Designing a nanobody against a bacterial ankyrin repeat protein

The target is an ankyrin repeat domain-containing protein from Enterobacteriaceae, possibly just one domain of it: MTPANDVLSKQISELAYKGQWEPLLNVLENYPSFINAASEKGYTPLHQAAWHGAKRPVIGKLLRMGADKTLATYNKLQTPLDIALEKNR

The starting binder is a nanobody: QVQLQESGGGLVQPGGSLRLSCAASGSILIILKMGWYRQAPGKQREPVAISDPNGDTFYAEPVKGRFTISRDNAQNKVYLQMNSLKPEDTAVYYCWLLARGVVPPSWGQGTQVTVSS

Folding the sequences together gives this model.
Amino acid sequence: MTPANDVLSKQISELAYKGQWEPLLNVLENYPSFINAASEKGYTPLHQAAWHGAKRPVIGKLLRMGADKTLATYNKLQTPLDIALEKNR
Amino acid sequence: QVQLQESGGGLVQPGGSLRLSCAASGSILIILKMGWYRQAPGKQREPVAISDPNGDTFYAEPVKGRFTISRDNAQNKVYLQMNSLKPEDTAVYYCWLLARGVVPPSWGQGTQVTVSS
């Protein structure tokens, strides 16, 4: 177990939760393997982008960096698209 | 760092049953979630079932009531009991695992399930 990975995953999840796309993308550019890092409930950056209704350049960048649009949240098994549809995004 | 090995796939007639198994190996780790995704020909991979270490289970709508996920925490195994199989369940089934401090989550290589008359 690597405590540094836990700290970075929490930082990424918090930035995405807050919709802070520029700082999020900067961190992910430096740590690209964390593109699909998820919160405790299973929200990846792409899930949060769908929830916030992030603009197309943000969505496109996440996808180009390897965001996996097929991942489900842990309890409701929602993909990012499922969240966007639920929120009329 | 973590290896996943699936087994139990095969060919079965509609209405039949299969039991998939997945064993995790590698470094000593704390496993947070285990589960199954599937990908049918020409379709996007989709979630099937997720189990957490507390024994809570979550299922996609198309499989509720027919599939049961279970896990053996002592052996780091997860199972998918698939009953009342239908042709639309035909897919490659992937084991998926989330471990604390491991990024990205781990995927198995997949096991083929074919349901046909």

The site is mostly loops. It includes the target's N-terminus, a stretch around Phe34, and a run from Asp68 to Thr79 that offers the greasy side chains of Leu71, Tyr74 and Leu77. Numbering is sequential along each chain and follows no antibody scheme. The structures and binding outcomes here are all computed, with no measurement behind them. Each mutant is compared with the parent sequence, meaning the best design so far.

The likely effect of tyrosine in place of Leu98, in the binder's CDR3, is that predicted binding gets weaker. Both side chains rest against the target's Tyr74, so the larger ring finds no new partner, and the contacts don't explain the loss.

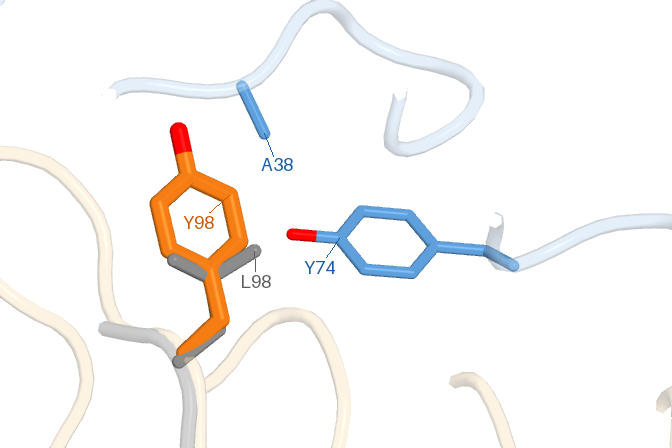
Tyrosine at binder position 98 near Ala38 and Tyr74, with the old side chain gray, the new one orange and target residues blue, as in all close-ups. Here and below, any dashes link polar atoms that lie close in one sampled model; a bond that most other predictions lack is treated as absent in the text.

The short version for proline in place of Trp96 plus leucine in place of Gly101, both in CDR3: worse predicted binding. In the parent, Trp96 touches the target's Tyr74, while the Gly101 backbone hydrogen-bonds to its Thr2, Asn5 and Asp6. The mutant has no reliable placement, and either mutation could be responsible.

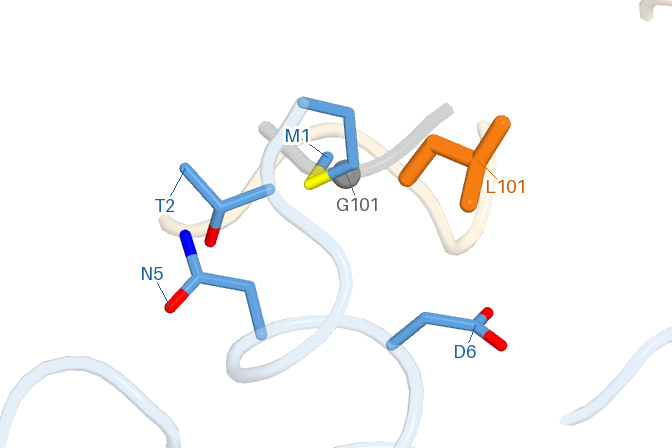
Leucine at binder position 101, with the target's Met1, Thr2, Asn5 and Asp6.

With tyrosine in place of Lys33 in CDR1 and phenylalanine in place of Arg100 in CDR3, predicted affinity moves downward. Position 33 stays against the target's Tyr74, but Phe100 gives up arginine's faint contact with Asp6. Binder Pro47 gains the target's Thr79, while Gly101, Val103 and Trp107 lose Asn5, Phe34 and Leu71 respectively, suggesting that CDR3 has shifted.

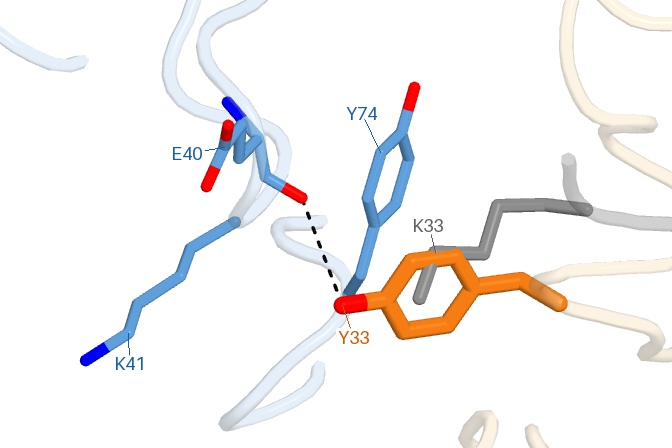
Tyrosine at binder position 33, with the target's Glu40, Lys41 and Tyr74.

The mutant with alanine in place of Lys33 and leucine in place of CDR3's Val102 is predicted to bind less strongly. Alanine still reaches the target's Tyr74, and Leu102 grazes Met1 where valine had no steady partner. These small differences offer no clear cause.

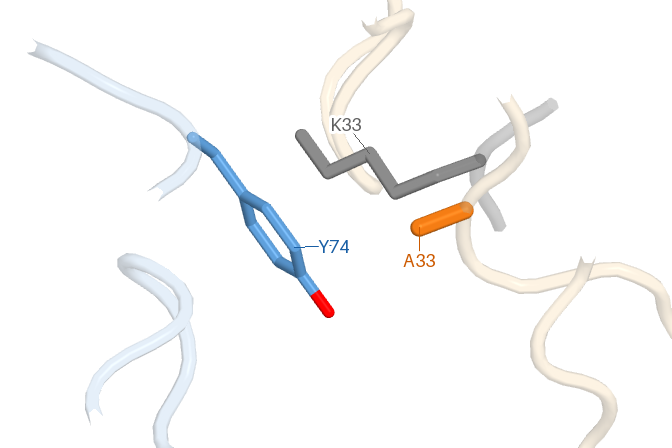
Alanine at binder position 33, with the target's Tyr74.

With glycine in place of Pro104 in CDR3, modelled binding is enhanced. Proline only brushed the target's Ser33 and glycine holds no steady contact, but neighbouring Val103 now reaches the target's Asn5. A more flexible backbone may let the loop settle better. This mutant becomes the parent sequence.

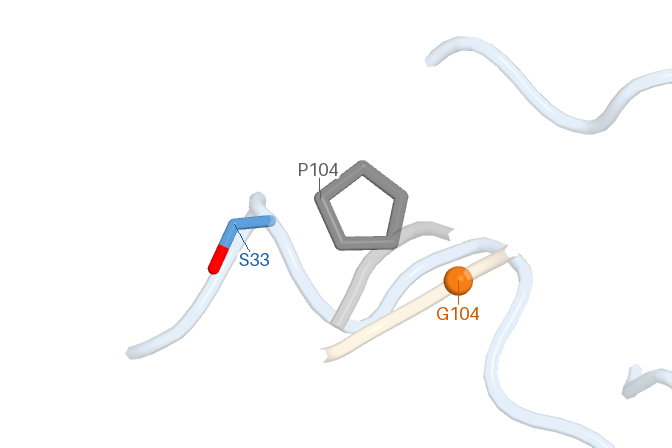
Glycine at binder position 104, with the target's Ser33.

A mutant with leucine in place of Gly101, this time alone, is predicted to associate less readily than the parent. The backbone hydrogen bond to the target's Asn5 gives way to a side-chain contact with Met1, and binder Phe58 picks up Leu77. Glycine, having no side chain, plausibly allows a close backbone approach that leucine prevents.

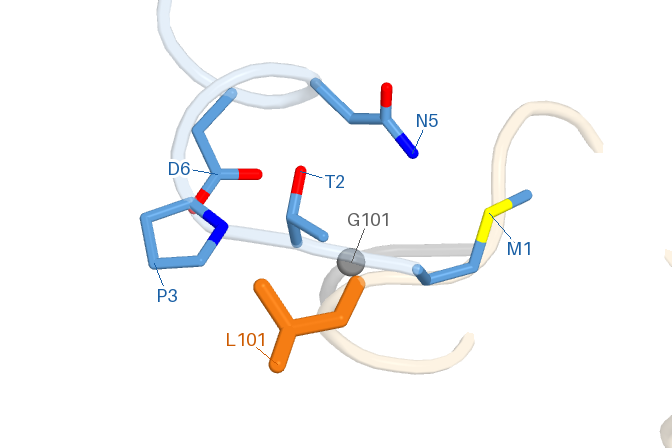
Leucine at binder position 101, with the target's Met1, Asn5 and Asp6.

The expected effect of valine in place of CDR2's Tyr59, tyrosine in place of Gly101 and histidine in place of Val103 is that binding gets much weaker. In the parent, Tyr59 skims the target's Leu77, Gly101 bonds to Asn5, and Val103 sits against Asn5 and Phe34. No dependable pose emerges for the mutant, perhaps because the new rings crowd CDR3.

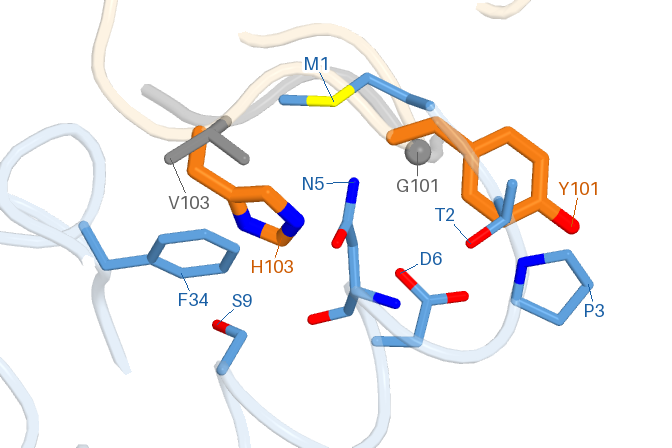
Histidine at binder position 103 and tyrosine at 101, with the target's Asn5, Asp6 and Phe34.

The short version for isoleucine in place of Leu98, lysine in place of Gly101 and tyrosine in place of Val103: much worse predicted binding. These CDR3 positions had engaged the target's Tyr74, Asn5 and Phe34, and the complex is now too uncertain to read. Added bulk at 101 and 103 is again a suspect.

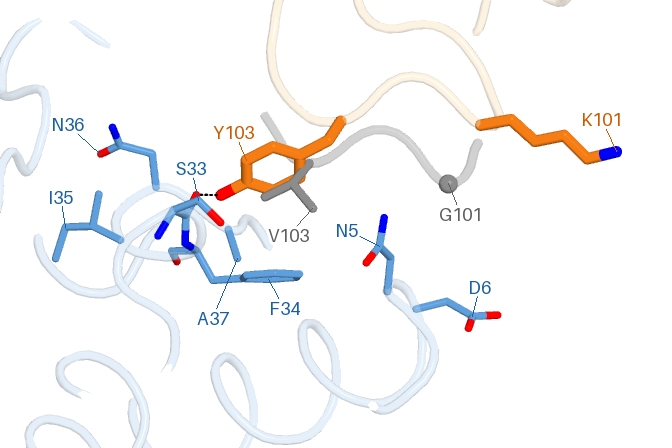
Tyrosine at binder position 103 and lysine at 101, with the target's Asn5, Ser33 and Phe34.

With leucine in place of Ile50, tryptophan in place of Phe58 and leucine in place of Arg100, predicted affinity moves sharply downward. In the parent's CDR2, Ile50 covers the target's Tyr74 and Leu77, and Phe58 lies on Tyr74 and Asn75. The mutant cannot be placed with confidence. Reshaping that patch could be the cause, as could losing the positive charge near the target's Asp6.

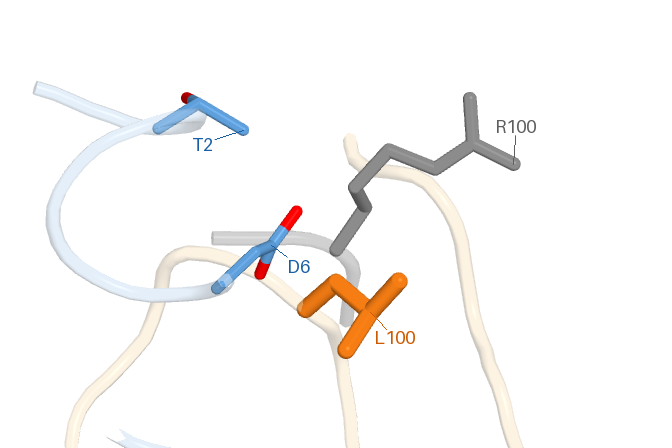
Leucine at binder position 100, laid onto the parent's pose, with the target's Thr2 and Asp6.

The mutant with lysine in place of Arg100 is expected to bind about as strongly as the parent. Lysine keeps the charge and the light touch on the target's Asp6, and also brushes Thr2. Arginine's particular shape seems dispensable, though the mutation is not kept.

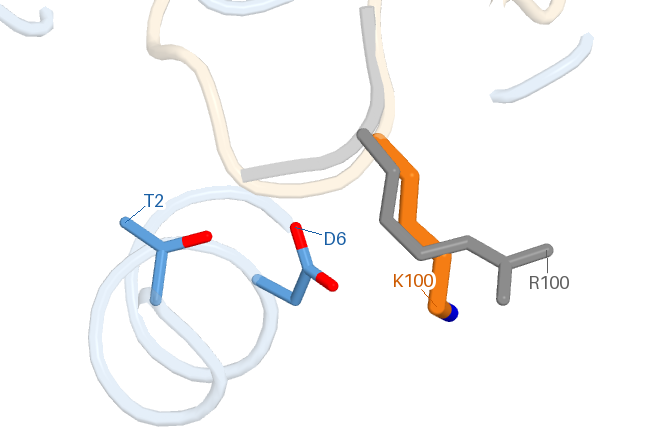
Lysine at binder position 100, with the target's Thr2 and Asp6.

With methionine in place of Pro105 in CDR3, modelled binding is essentially unaltered. The longer hydrophobic side chain turns a glancing contact with the target's Leu71 into proper packing. A fuller contact need not mean a better design, and proline stays.

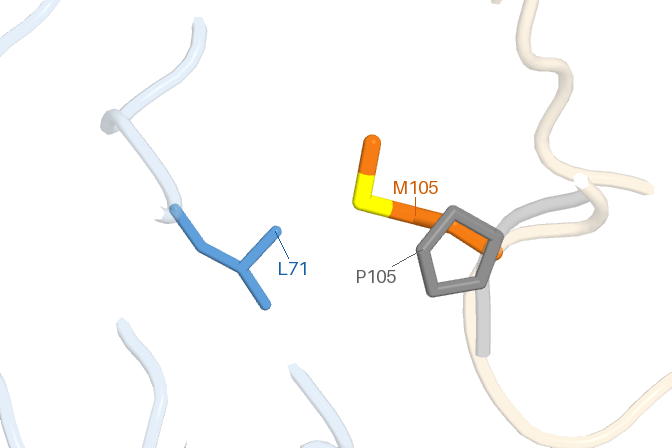
Methionine at binder position 105, with the target's Leu71.

A mutant with tyrosine in place of Trp96 and isoleucine in place of Arg100 is expected to associate far less readily than the parent. The old residues met the target's Tyr74 and, lightly, Asp6, while the mutant yields no trustworthy arrangement. A smaller ring may cover Tyr74 poorly, and isoleucine has nothing to offer a carboxylate, but the effects can't be separated.

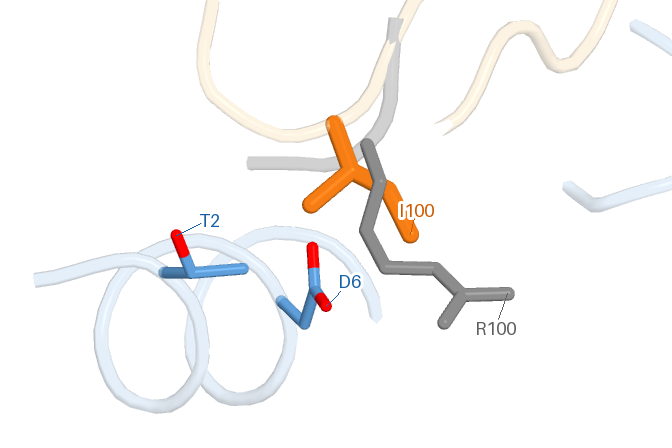
Isoleucine at binder position 100, laid onto the parent's pose, with the target's Thr2 and Asp6.

The predicted effect of leucine in place of Phe58, proline in place of Leu98 and tyrosine in place of Gly101 is that binding gets weaker. Position 58 moves from the target's Tyr74 and Asn75 to Lys76 and Leu77, Pro98 keeps Tyr74, and binder Pro105 settles onto Leu71. Tyr101 trades the Asn5 hydrogen bond for contact with Met1, just as leucine did, which makes it a plausible culprit.

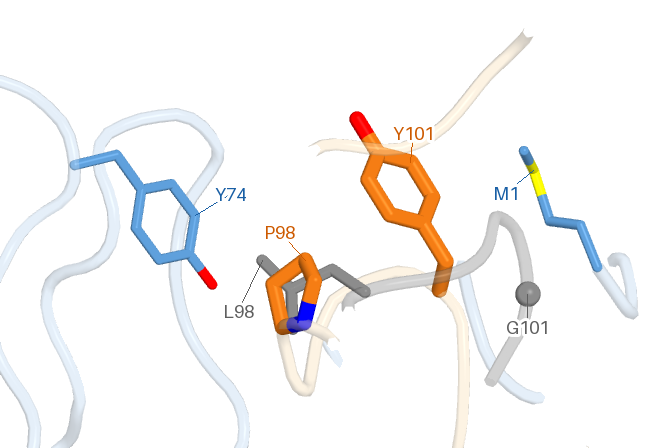
Tyrosine at binder position 101 and proline at 98, with the target's Met1 and Tyr74 and the old binder laid onto the new pose.

The short version for valine in place of Phe58 and histidine in place of Tyr59: much better predicted binding. Valine leaves the target's Tyr74 and Asn75 for Leu77, which His59 skims just as tyrosine did. Framework Arg45 also gains packing against the target's Thr70. A compact hydrophobic residue may fit this loop better than a ring, though neither mutation is tested alone. Both pass into the new parent sequence.

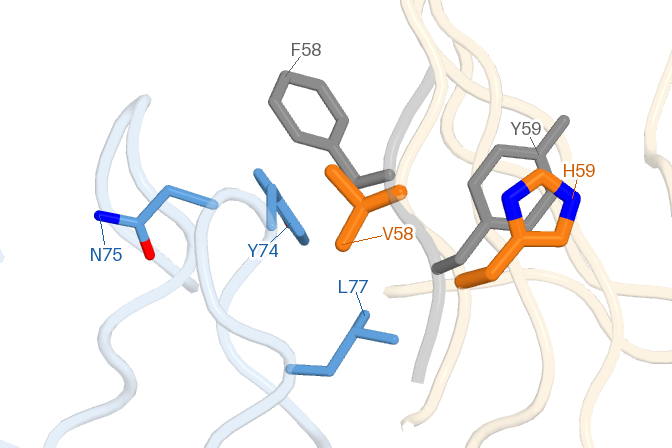
Valine at binder position 58 and histidine at 59, with the target's Tyr74, Asn75 and Leu77.

With phenylalanine in place of His59 and tryptophan in place of Val103, computed affinity moves steeply downward. Both keep their partners, the target's Leu77 for 59 and its Asn5 and Phe34 for 103. However, binder Gly101 loses its backbone bonds to Asn5 and Asp6, and Trp107 comes off Leu71. The large indole may be levering CDR3 away.

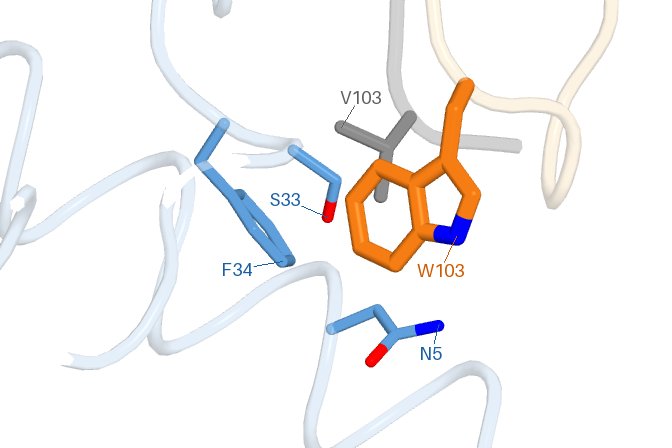
Tryptophan at binder position 103, with the target's Asn5, Ser33 and Phe34.

The mutant with phenylalanine in place of Leu98, alanine in place of Gly101 and leucine in place of Val103 is predicted to bind far less strongly. Phe98 remains on the target's Tyr74, Leu103 swaps Asn5 for Ser33 while keeping Phe34, and binder Arg45 loses its packing on Thr70. Ala101 merely grazes Met1, without the bonds to Asn5 and Asp6, so even a methyl group may be too much there.

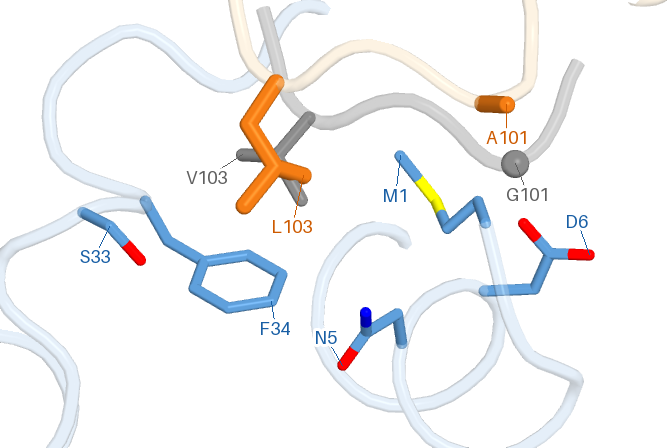
Leucine at binder position 103 and alanine at 101, with the target's Asn5, Asp6, Ser33 and Phe34.

With alanine in place of Lys33, tyrosine in place of Leu98 and proline in place of Val103, predicted binding is enhanced. Ala33 stays on the target's Tyr74, while Tyr98 leaves it to lie against Ala37 and Ala38, hydrogen-bonding to the Ala38 backbone. Pro103 exchanges Asn5 for Ser33 and keeps Phe34. Binder Ile50, Trp96 and Arg100 gain packing on Ala72, Leu71 and Asp6 respectively, though Arg45 loses its packing on Thr70.

Tyr98 alone and Ala33 in another pairing both fared worse earlier, so context evidently matters. Proline, or the mutations adopted since, may steer tyrosine to where its hydroxyl is useful. All three are carried into the parent sequence.

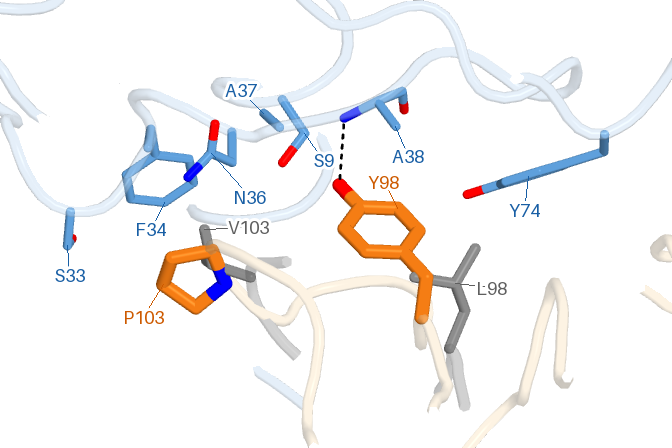
Proline at binder position 103 and tyrosine at 98, with the target's Ser33, Phe34, Ala37, Ala38 and Tyr74.

A mutant with valine in place of CDR2's Asp52 and histidine in place of Arg100 is predicted to associate about as readily as the parent. Valine rests on the target's Tyr74, which aspartate hardly reached. His100 adds a hydrogen bond to Asp6 but lets go of Met1, and binder Ile50 loses Ala72. Gains and losses may cancel, and neither mutation is kept.

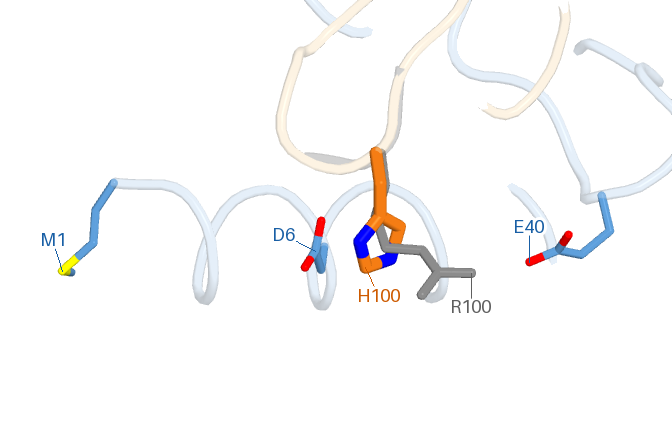
Histidine at binder position 100, with the target's Met1, Asp6 and Glu40.

The expected effect of proline in place of CDR1's Ile30, serine in place of Ile50 and arginine in place of Pro103 is that binding gets much weaker. Pro30 loosens the contact with the target's Met1. Ser50 bonds to the Tyr74 backbone but abandons Ala72 and Leu77. Arg103 adds hydrogen bonds to Ser33 and the Ala37 backbone, and binder Leu29 and Leu32 reach Met1 and Glu40. Meanwhile Trp96 loses Leu71, Tyr98 loses Ala37, and Gly101 loses its bond to Asn5. The new contacts apparently cannot repay the lost hydrophobic cover and loop anchoring.

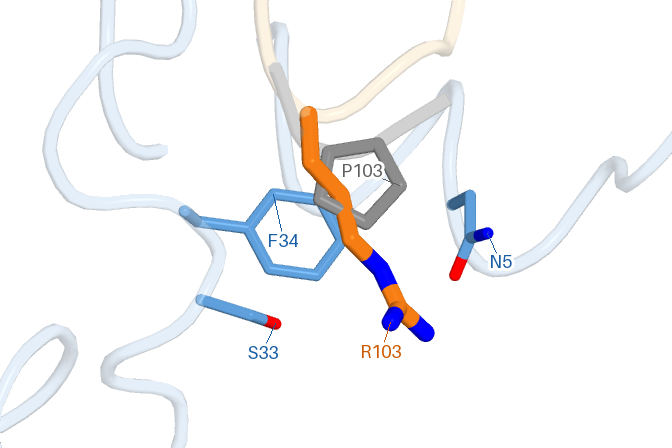
Arginine at binder position 103, with the target's Asn5, Ser33 and Phe34.

The best design overall carries Ala33, Val58, His59, Tyr98, Pro103 and Gly104. It has a confidently modelled interface and is predicted to bind much better than the start.

Its sequence is: QVQLQESGGGLVQPGGSLRLSCAASGSILIILAMGWYRQAPGKQREPVAISDPNGDTVHAEPVKGRFTISRDNAQNKVYLQMNSLKPEDTAVYYCWLYARGVPGPSWGQGTQVTVSS

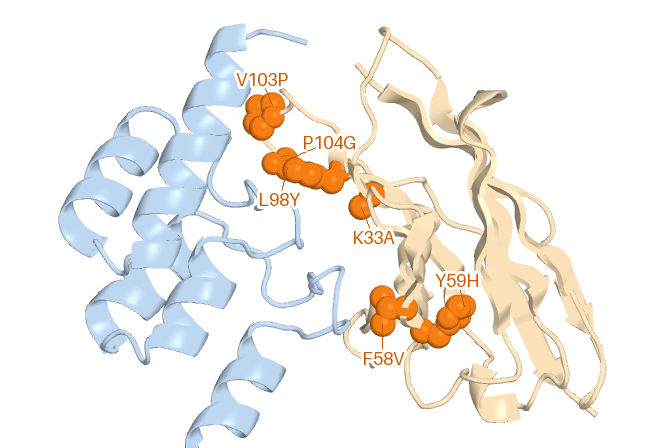
The final complex, with the target pale blue, the binder pale orange and side chains that differ from the start as orange spheres.

The predictions favor a hydrophobic face against the target's Leu71, Tyr74 and Leu77, supplied by binder Ala33, Tyr37, Pro47, Ile50, Trp96, Pro105 and Trp107, with a compact valine at 58 alongside His59. Framework Arg45 adds a salt bridge to the target's Asp68, and Tyr37 bonds to the Ala72 backbone, though neither is tested by mutation.

In CDR3, they favor glycine at 101 for the backbone bond to the target's Asn5, a small residue at 103 against Phe34, and glycine at 104. Tyrosine suits 98 in the company of Ala33 and Pro103, where it reaches the target's Ala38. Near the target's Asp6, position 100 accepts arginine, lysine or histidine.

The clearest thing to avoid is a side chain at 101. Bulk at 103, hydrophobic residues at 100 and replacements for Ile50 or Trp96 also accompany weaker predicted binding, although always in combination with other mutations.